The target was a FUZ/MON1/HPS1 first Longin domain-containing protein from a Candidatus Lokiarchaeota archaeon, possibly a single domain of it. Its site comprised a largely hydrophobic helix face, an adjacent strand and nearby loops.

Target sequence: MPVLEDLWVFTDHGTPVIDFSKKGSVDKSLLGCAISAIELFSQKVSGKKIKAFNVGNNKFSCIPCLDEKIILVIKSSSDTNDKTVRKIGKIISKIFEKMFTIGDIEKWNGDLSFFDEFKSKLDLYFRMGDL

Starting minibinder, 75 residues: NISEEEFAEFLKEAEDKDFPPEIKKAIKRMLRQYKDKPKGFKIVKLLMEALKGKISVEEFFKLFEEAFGMKIEFD

The two are predicted to dock like this:
């Protein structure tokens, strides 16, 4: 059974490009901003890399993609096996990296339809019960 | 709401401060992206204070964790 409750994909500046979450689950603009601020400060000042953060019983696992130009965030229960969540995240990251380059992200004009094929591939993967 | 005058002051501060070029670029993008989103803008202001050295690394993460009710895990 899939353990992934919600999935977001953000640029390194916090712009959401994919939102596979339940409506009202999280304010995704605030989530993206928080992740971007923490990542910028961690990488450029402290040298630490963020693995995840916990809010109550929810865990938000952060998986870098495209040399950290993209950050995947997976919401799961805090009781969920971390190895399983990160394995799923790496599969999703590889799918994304097969479809897009860093140059594609840097040239992106903000039109969310640019990511429609990737979204369709994830929808199929969810329907097969693998996520 | 942040006024246009107040926003311009933060942009000028980000440009004038001796930050590495890639950090200046990121901060200015975040300021523009969140100027109409008060909670997000507070995060950007906190980040700027930390980057100026006014708060320590430990203080930044502690304040962030307390403000958002989160516990951060590092690799």
């Amino acid at each position: 059974m899939p353990v992934l409750e919600d999935l977001w994909v953000f640029t390194d500046h916090g712009t959401p490009v994919i939102d596979f979450s339940k409506k009202g689950s999280v304010d995704k603009s605030l989530l993206g901003c928080a992740i971007s601020a923490i990542e910028l400060f961690s990488q450029k000042v402290s040298g630490k890399k963020i693995k995840a953060f916990n809010v109550g019983n929810n865990k938000f696992s952060c998986i870098p993609c495209l040399d950290e130009k993209i950050i995947l965030v997976i919401k799961s229960s805090s009781d969920t096996n971390d190895k399983t969540v990160r394995k799923i995240g790496k599969i999703i990251s590889k799918i994304f990296e097969k479809m897009f380059t860093i140059g594609d992200i840097e040239k992106w004009n903000g039109d969310l339809s640019f990511f429609d094929e990737f979204k369709s591939k994830l929808d199929l993967y969810f329907r097969m019960g693998d996520l | 709401n942040i006024s246009e005058e107040e926003f311009a002051e933060f942009l000028k501060e980000a440009e004038d401060k001796d930050f590495p070029p890639e950090i200046k670029k990121a901060i200015k993008r975040m300021l523009r992206q969140y100027k109409d989103k008060p909670k997000g803008f507070k995060i950007v202001k906190l980040l700027m204070e930390a980057l100026k050295g006014k708060i320590s690394v430990e203080e930044f993460f502690k304040l962030f964790e307390e403000a958002f009710g989160m516990k951060i895990e590092f690799d």

The binder's second, third and fourth helices lay around the target helix bearing Ala37, Ile38 and Phe41, while its tail paired with the target strand. Nothing here was measured; all structures and outcomes were predicted. Each candidate was compared with the parent sequence, the best design up to that point.

I'd call Glu65Ile a predicted loser for binding the target. Binder Glu65, on the fourth helix, had no lasting target contact, and the variant could not be placed reliably. The contacts did not explain the loss.

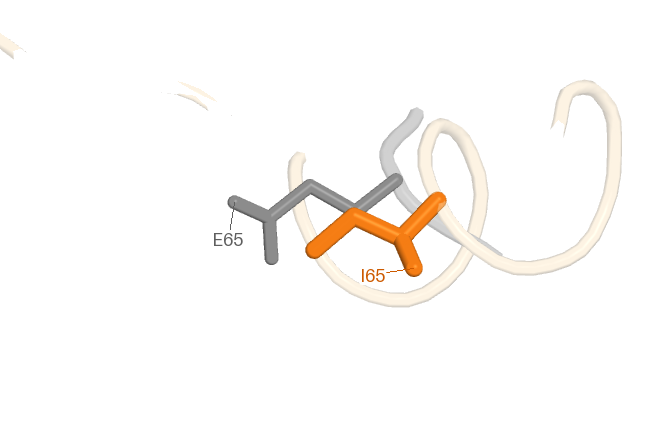
Glu65Ile, old side chain gray and new orange; target residues, blue in close-ups, were too distant to draw. Each close-up shows one of several predicted models, with close polar atoms joined by dashes; the text follows the consensus of the predictions, so the two can differ.

As a variant of the parent sequence, Ala26His + Phe68Val was predicted to be a much stronger binder. On the second helix, Ala26 had touched only target Leu40. Histidine kept that contact, leaned on target His13, and hydrogen-bonded to target Ser36 and the Asp12 backbone, plausibly suiting this polar rim. On the fourth helix, Val68 met target Ala34 where phenylalanine had met Leu30. Neither edit was tested alone, and both entered the parent sequence.

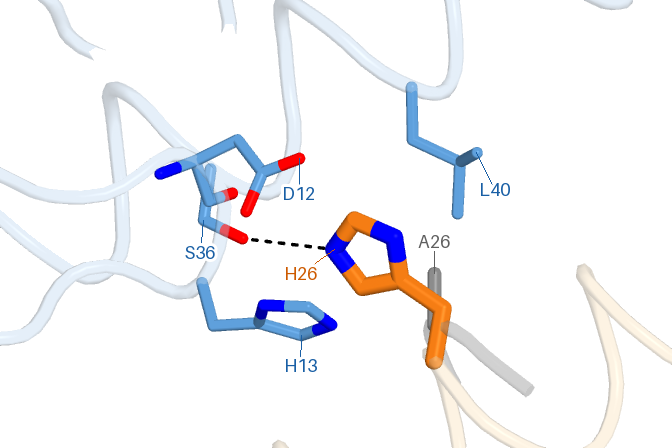
Ala26His with target Asp12, His13, Ser36 and Leu40.

Ile27Phe + Leu51Ala likely made the binder far looser than the parent sequence. Ile27, on the second helix, had only grazed target Leu40, and Leu51, on the third, had brushed target Leu40, Lys44 and Val45. No dependable model of the complex emerged, leaving the cause open.

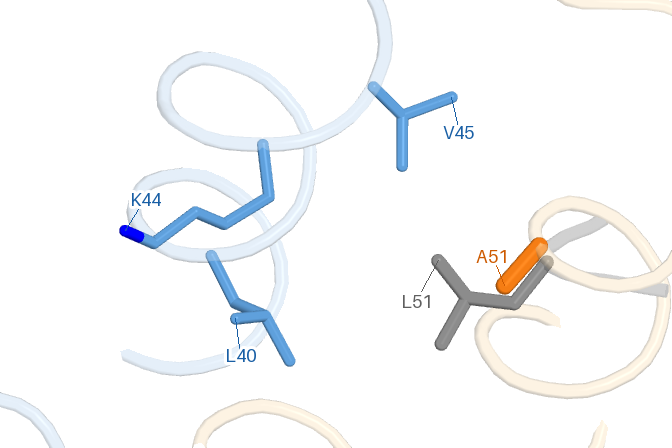
Leu51Ala with target Leu40, Lys44 and Val45.

Predicted affinity following Phe64Tyr, with the parent sequence as reference, decreased sharply. This fourth-helix ring had rested on target Ala34, Ile38 and Phe53. Tyrosine hydrogen-bonded to the target Leu30 backbone but left Ile38, and binder His26 and Arg29 lost their bonds to target Asp12 and His13. The added hydroxyl perhaps needed more room than this hydrophobic spot offered.

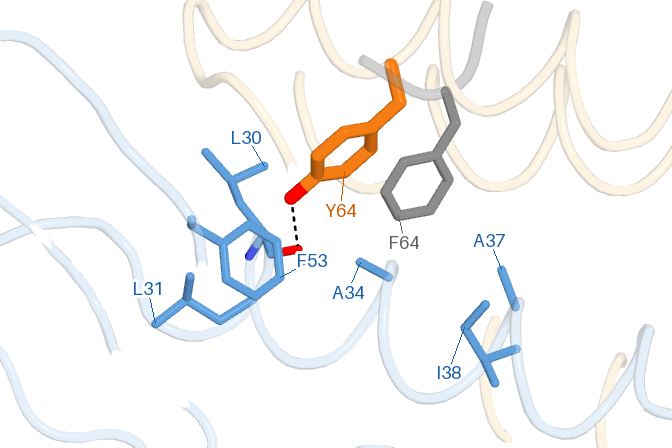
Phe64Tyr with target Leu30, Ala34, Ile38 and Phe53.

It was through Leu47Gln that the binder was next modified, and its computed affinity fell steeply. Like leucine, glutamine reached from the third helix to target Ala37 and Phe41, but binder His26 and Tyr34 lost bonds to the target backbone. Burying an amide against nonpolar side chains was a likely cost.

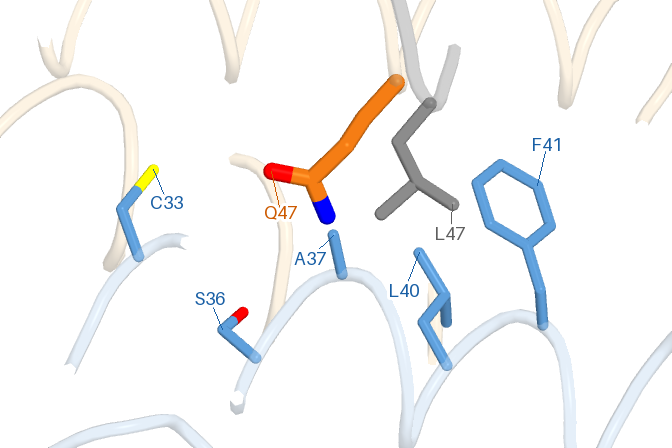
Leu47Gln with target Ala37, Leu40 and Phe41.

I'd call Glu22His + Ile23Val + Tyr34Phe + Lys71Ala a loser for modelled binding. On the second helix, His22 replaced a salt bridge to target Lys44 with a hydrogen bond and packing, while Val23 still touched target Leu40 and Lys44. Phe34 lacked the hydroxyl that had bonded to the target backbone at Gly14 and Cys33. In the binder strand, Ala71 preserved backbone pairing with target Asn54. The lost polar interactions seemed likely culprits, though none was isolated.

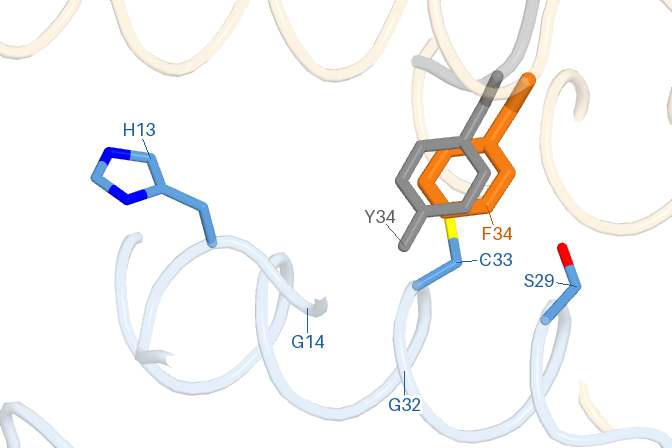
Tyr34Phe with target Gly14, Ser29 and Cys33.

As a variant of the parent sequence, Phe60Tyr + Phe74Trp was a far weaker binder in the prediction. Tyr60, on the fourth helix, retained target Phe41 but lost Ile38. Trp74, in the strand, kept target Lys48 and Ile50 and added Ile38 and Lys49, while binder Phe61 and Phe64 shed contacts. The larger rings may have displaced their neighbours.

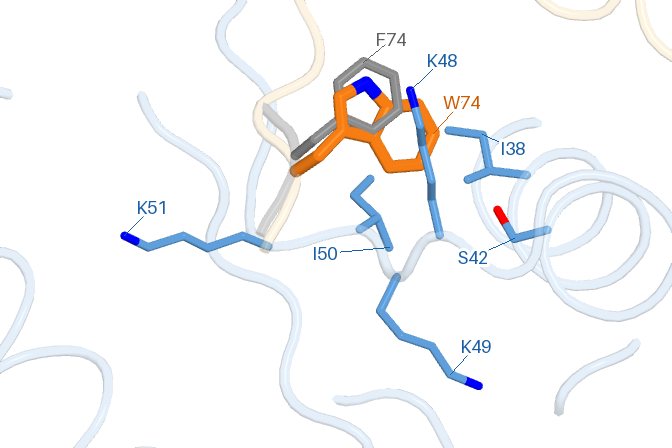
Phe74Trp with target Ile38, Lys48, Lys49 and Ile50.

Leu47Glu + Phe64Trp was expected to make the binder much looser than the parent sequence. Glu47 stayed on target Phe41 but exchanged Ala37 for Leu40, and Trp64 lost target Ile38. A charge on a nonpolar surface and an oversized ring echoed the earlier single edits at these positions, so both may have hurt.

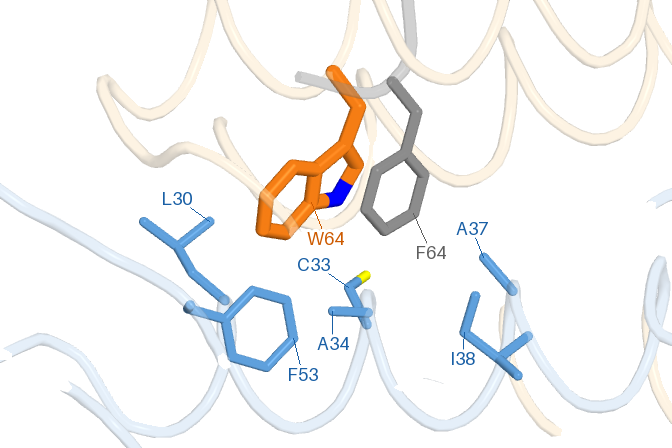
Phe64Trp with target Ala34, Ile38 and Phe53.

Modelled affinity following Arg29Ile + Tyr34His + Glu73Asn + Asp75Asn decreased greatly against the parent sequence. Binder Ile29 and His34 still touched target His13 and Cys33, respectively, but without the former hydrogen bonds. Asn73 gave up salt bridges to target Lys51 and Lys59 and a bond to Asn54, and terminal Asn75 lost backbone pairing with target Lys49. Removing acids beside this lysine-rich stretch probably contributed.

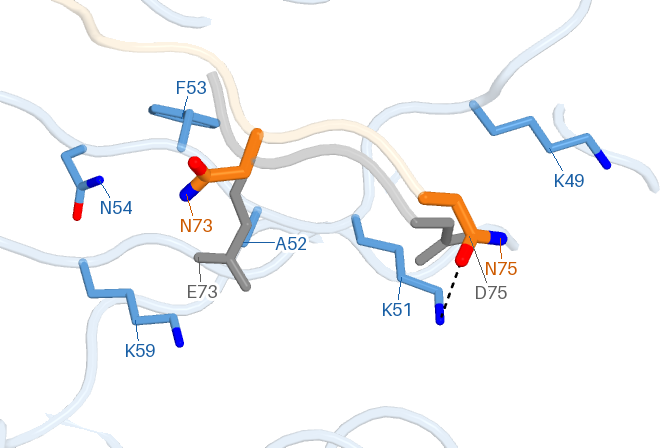
Glu73Asn + Asp75Asn with target Lys49, Lys51, Asn54 and Lys59.

The binder was then modified through Arg29Tyr + Val68Phe + Lys71Ser + Phe74Trp, and its predicted affinity fell a long way. Tyr29 moved its hydrogen bond from target His13 to Thr15, Phe68 added target Leu30, Ser71 kept its backbone pairing, and Trp74 added target Lys49. However, binder Gln33 and Tyr34 lost bonds to target Thr15 and Gly14, suggesting that the new contacts came at the expense of established ones.

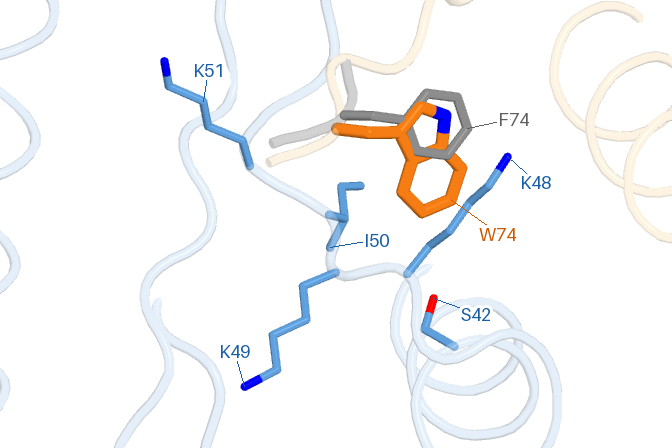
Phe74Trp with target Lys48, Lys49 and Ile50.

I'd call Met30Phe + Glu73Asp a heavy loser for predicted binding. Met30, on the second helix, had fitted against target Ser36 and Ala37, and Glu73 had reached target Lys51 and Lys59. A rigid ring might have crowded the helix, or a shorter acid missed the lysines, but the variant's placement was too uncertain to tell.

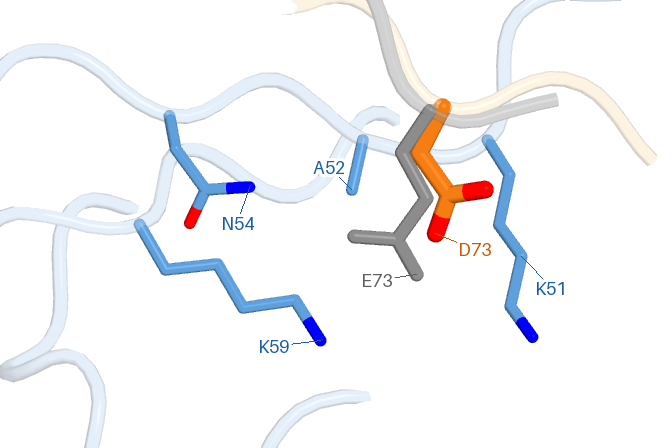
Glu73Asp with target Lys51, Ala52, Asn54 and Lys59.

As a variant of the parent sequence, Ile27Tyr + Lys37Gln + Lys39Arg + Phe60Tyr was computed to bind much more weakly. Tyr27 found no stable partner on the target. Gln37, in a loop, kept the hydrogen bond to target Ser29 but not the packing, and Arg39, on the third helix, stayed on target Leu30. Tyr60 again lost target Ile38. These modest changes did not account well for so large a drop.

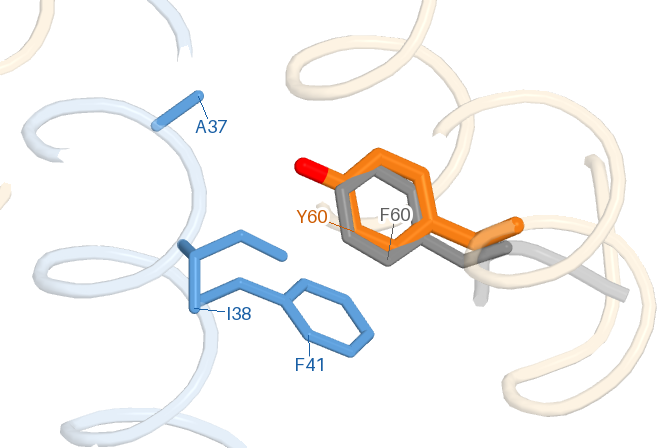
Phe60Tyr with target Ala37, Ile38 and Phe41.

Leu47Trp + Phe60Ser + Phe61Tyr + Gly69Leu likely made a far looser binder than the parent sequence. Binder Leu47, Phe60 and Phe61 had surrounded target Phe41, while loop residue Gly69 had skimmed target Val55. The candidate had no trustworthy bound arrangement, so disruption of that hydrophobic cluster remained an inference.

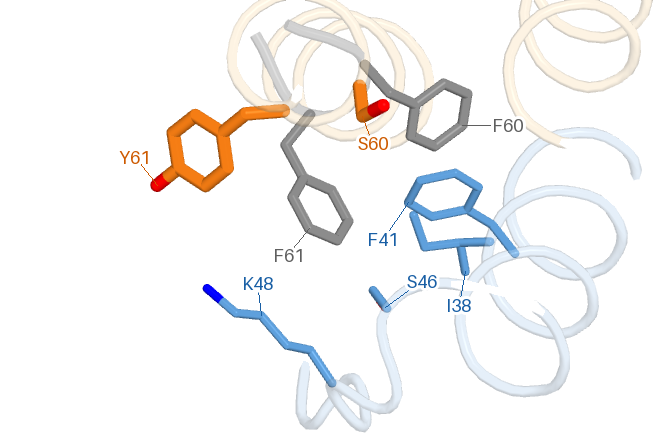
Phe61Tyr + Phe60Ser, laid onto the earlier design's pose, with target Ile38, Phe41, Ser46 and Lys48.

Predicted affinity following Ile72Met, with the parent sequence as reference, increased. This strand position kept target Ile50 and Phe53 and now reached Ile38, probably because methionine is longer and more flexible. Binder Phe74 gained target Lys49, although binder Phe60 left target Ile38 and binder Phe61 left target Ser46. The edit was carried forward.

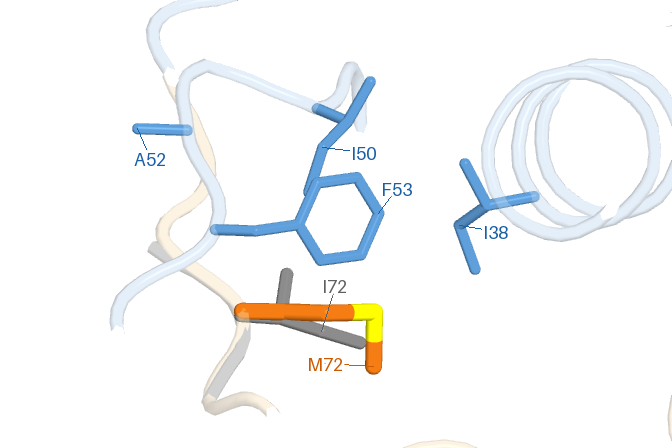
Ile72Met with target Ile38, Ile50, Ala52 and Phe53.

It was through Gly69Tyr that this new parent sequence was modified, and its expected affinity fell. Tyrosine, like glycine, hardly met target Val55, while binder Met70 shifted from the target's Phe60 to its Leu31. The loop may have needed glycine's backbone freedom.

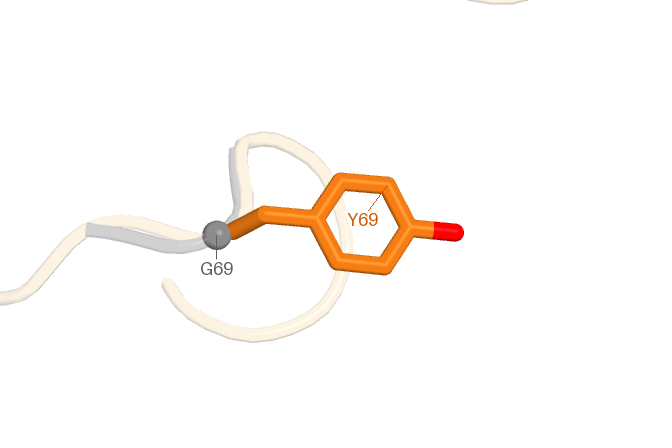
Gly69Tyr, with no target residue near enough to draw.

I'd call Ile23Leu + Ile27Leu + Phe64Ala + Lys71Ala a predicted winner for binding the target. Leu23 added target Lys44 to its contact with Leu40, Leu27 remained marginal, and Ala71 kept backbone pairing with target Asn54. Ala64 gave up the ring's contacts, but binder Val68 gained target Leu30 and Phe53, suggesting that the fourth helix had resettled. Binder Phe61 regained target Ser46, while His26 lost its bond to target Ser36. No edit could be credited alone, and all four were kept.

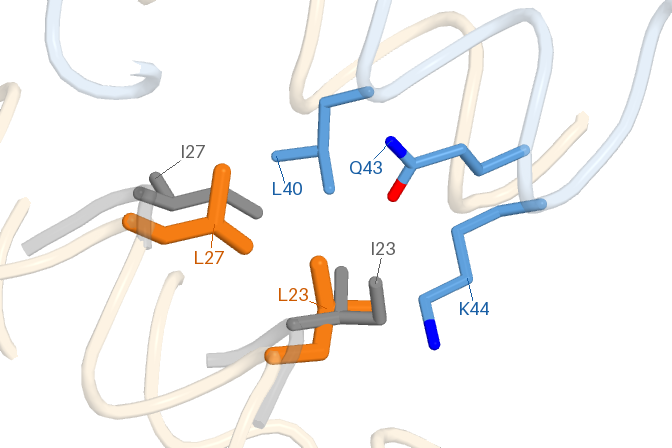
Ile23Leu + Ile27Leu with target Leu40, Gln43 and Lys44.

This candidate was the best overall, predicted to bind far better than the start. It carried Ile23Leu + Ala26His + Ile27Leu + Phe64Ala + Phe68Val + Lys71Ala + Ile72Met.

Final sequence: NISEEEFAEFLKEAEDKDFPPELKKHLKRMLRQYKDKPKGFKIVKLLMEALKGKISVEEFFKLAEEAVGMAMEFD

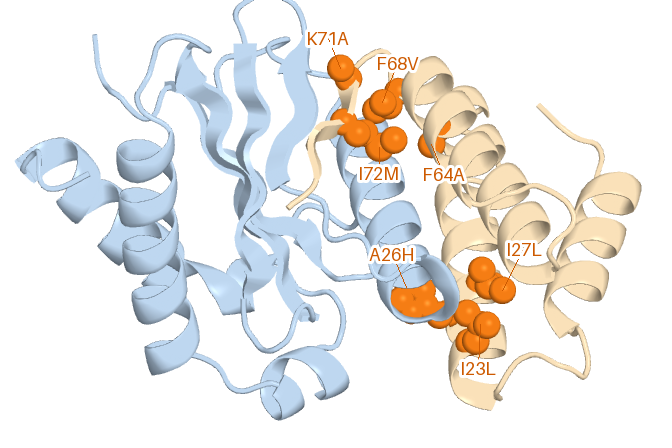
The final complex, target pale blue and binder pale orange, with side chains that differ from the start as orange spheres.

The predictions favored a nonpolar grip on the target helix: binder Leu47, Phe60 and Phe61 around target Phe41, Met30 over target Ala37, and Leu23 against target Leu40. At the polar rim, they favored hydrogen-bonding side chains, notably binder His26 and Tyr34. Along the paired strand, they favored flexible, hydrophobic Met72 and acidic Glu73, the latter facing the target's lysines, while binder position 71 worked through its backbone.

The smaller binder residues Ala64 and Val68 were favored, though only tested alongside other edits. The predictions disfavored polar side chains at binder position 47, rings larger than phenylalanine at 64, isoleucine at 65 and bulk in place of Gly69. Candidates with Tyr60 or Trp74 also fared badly, always in combinations.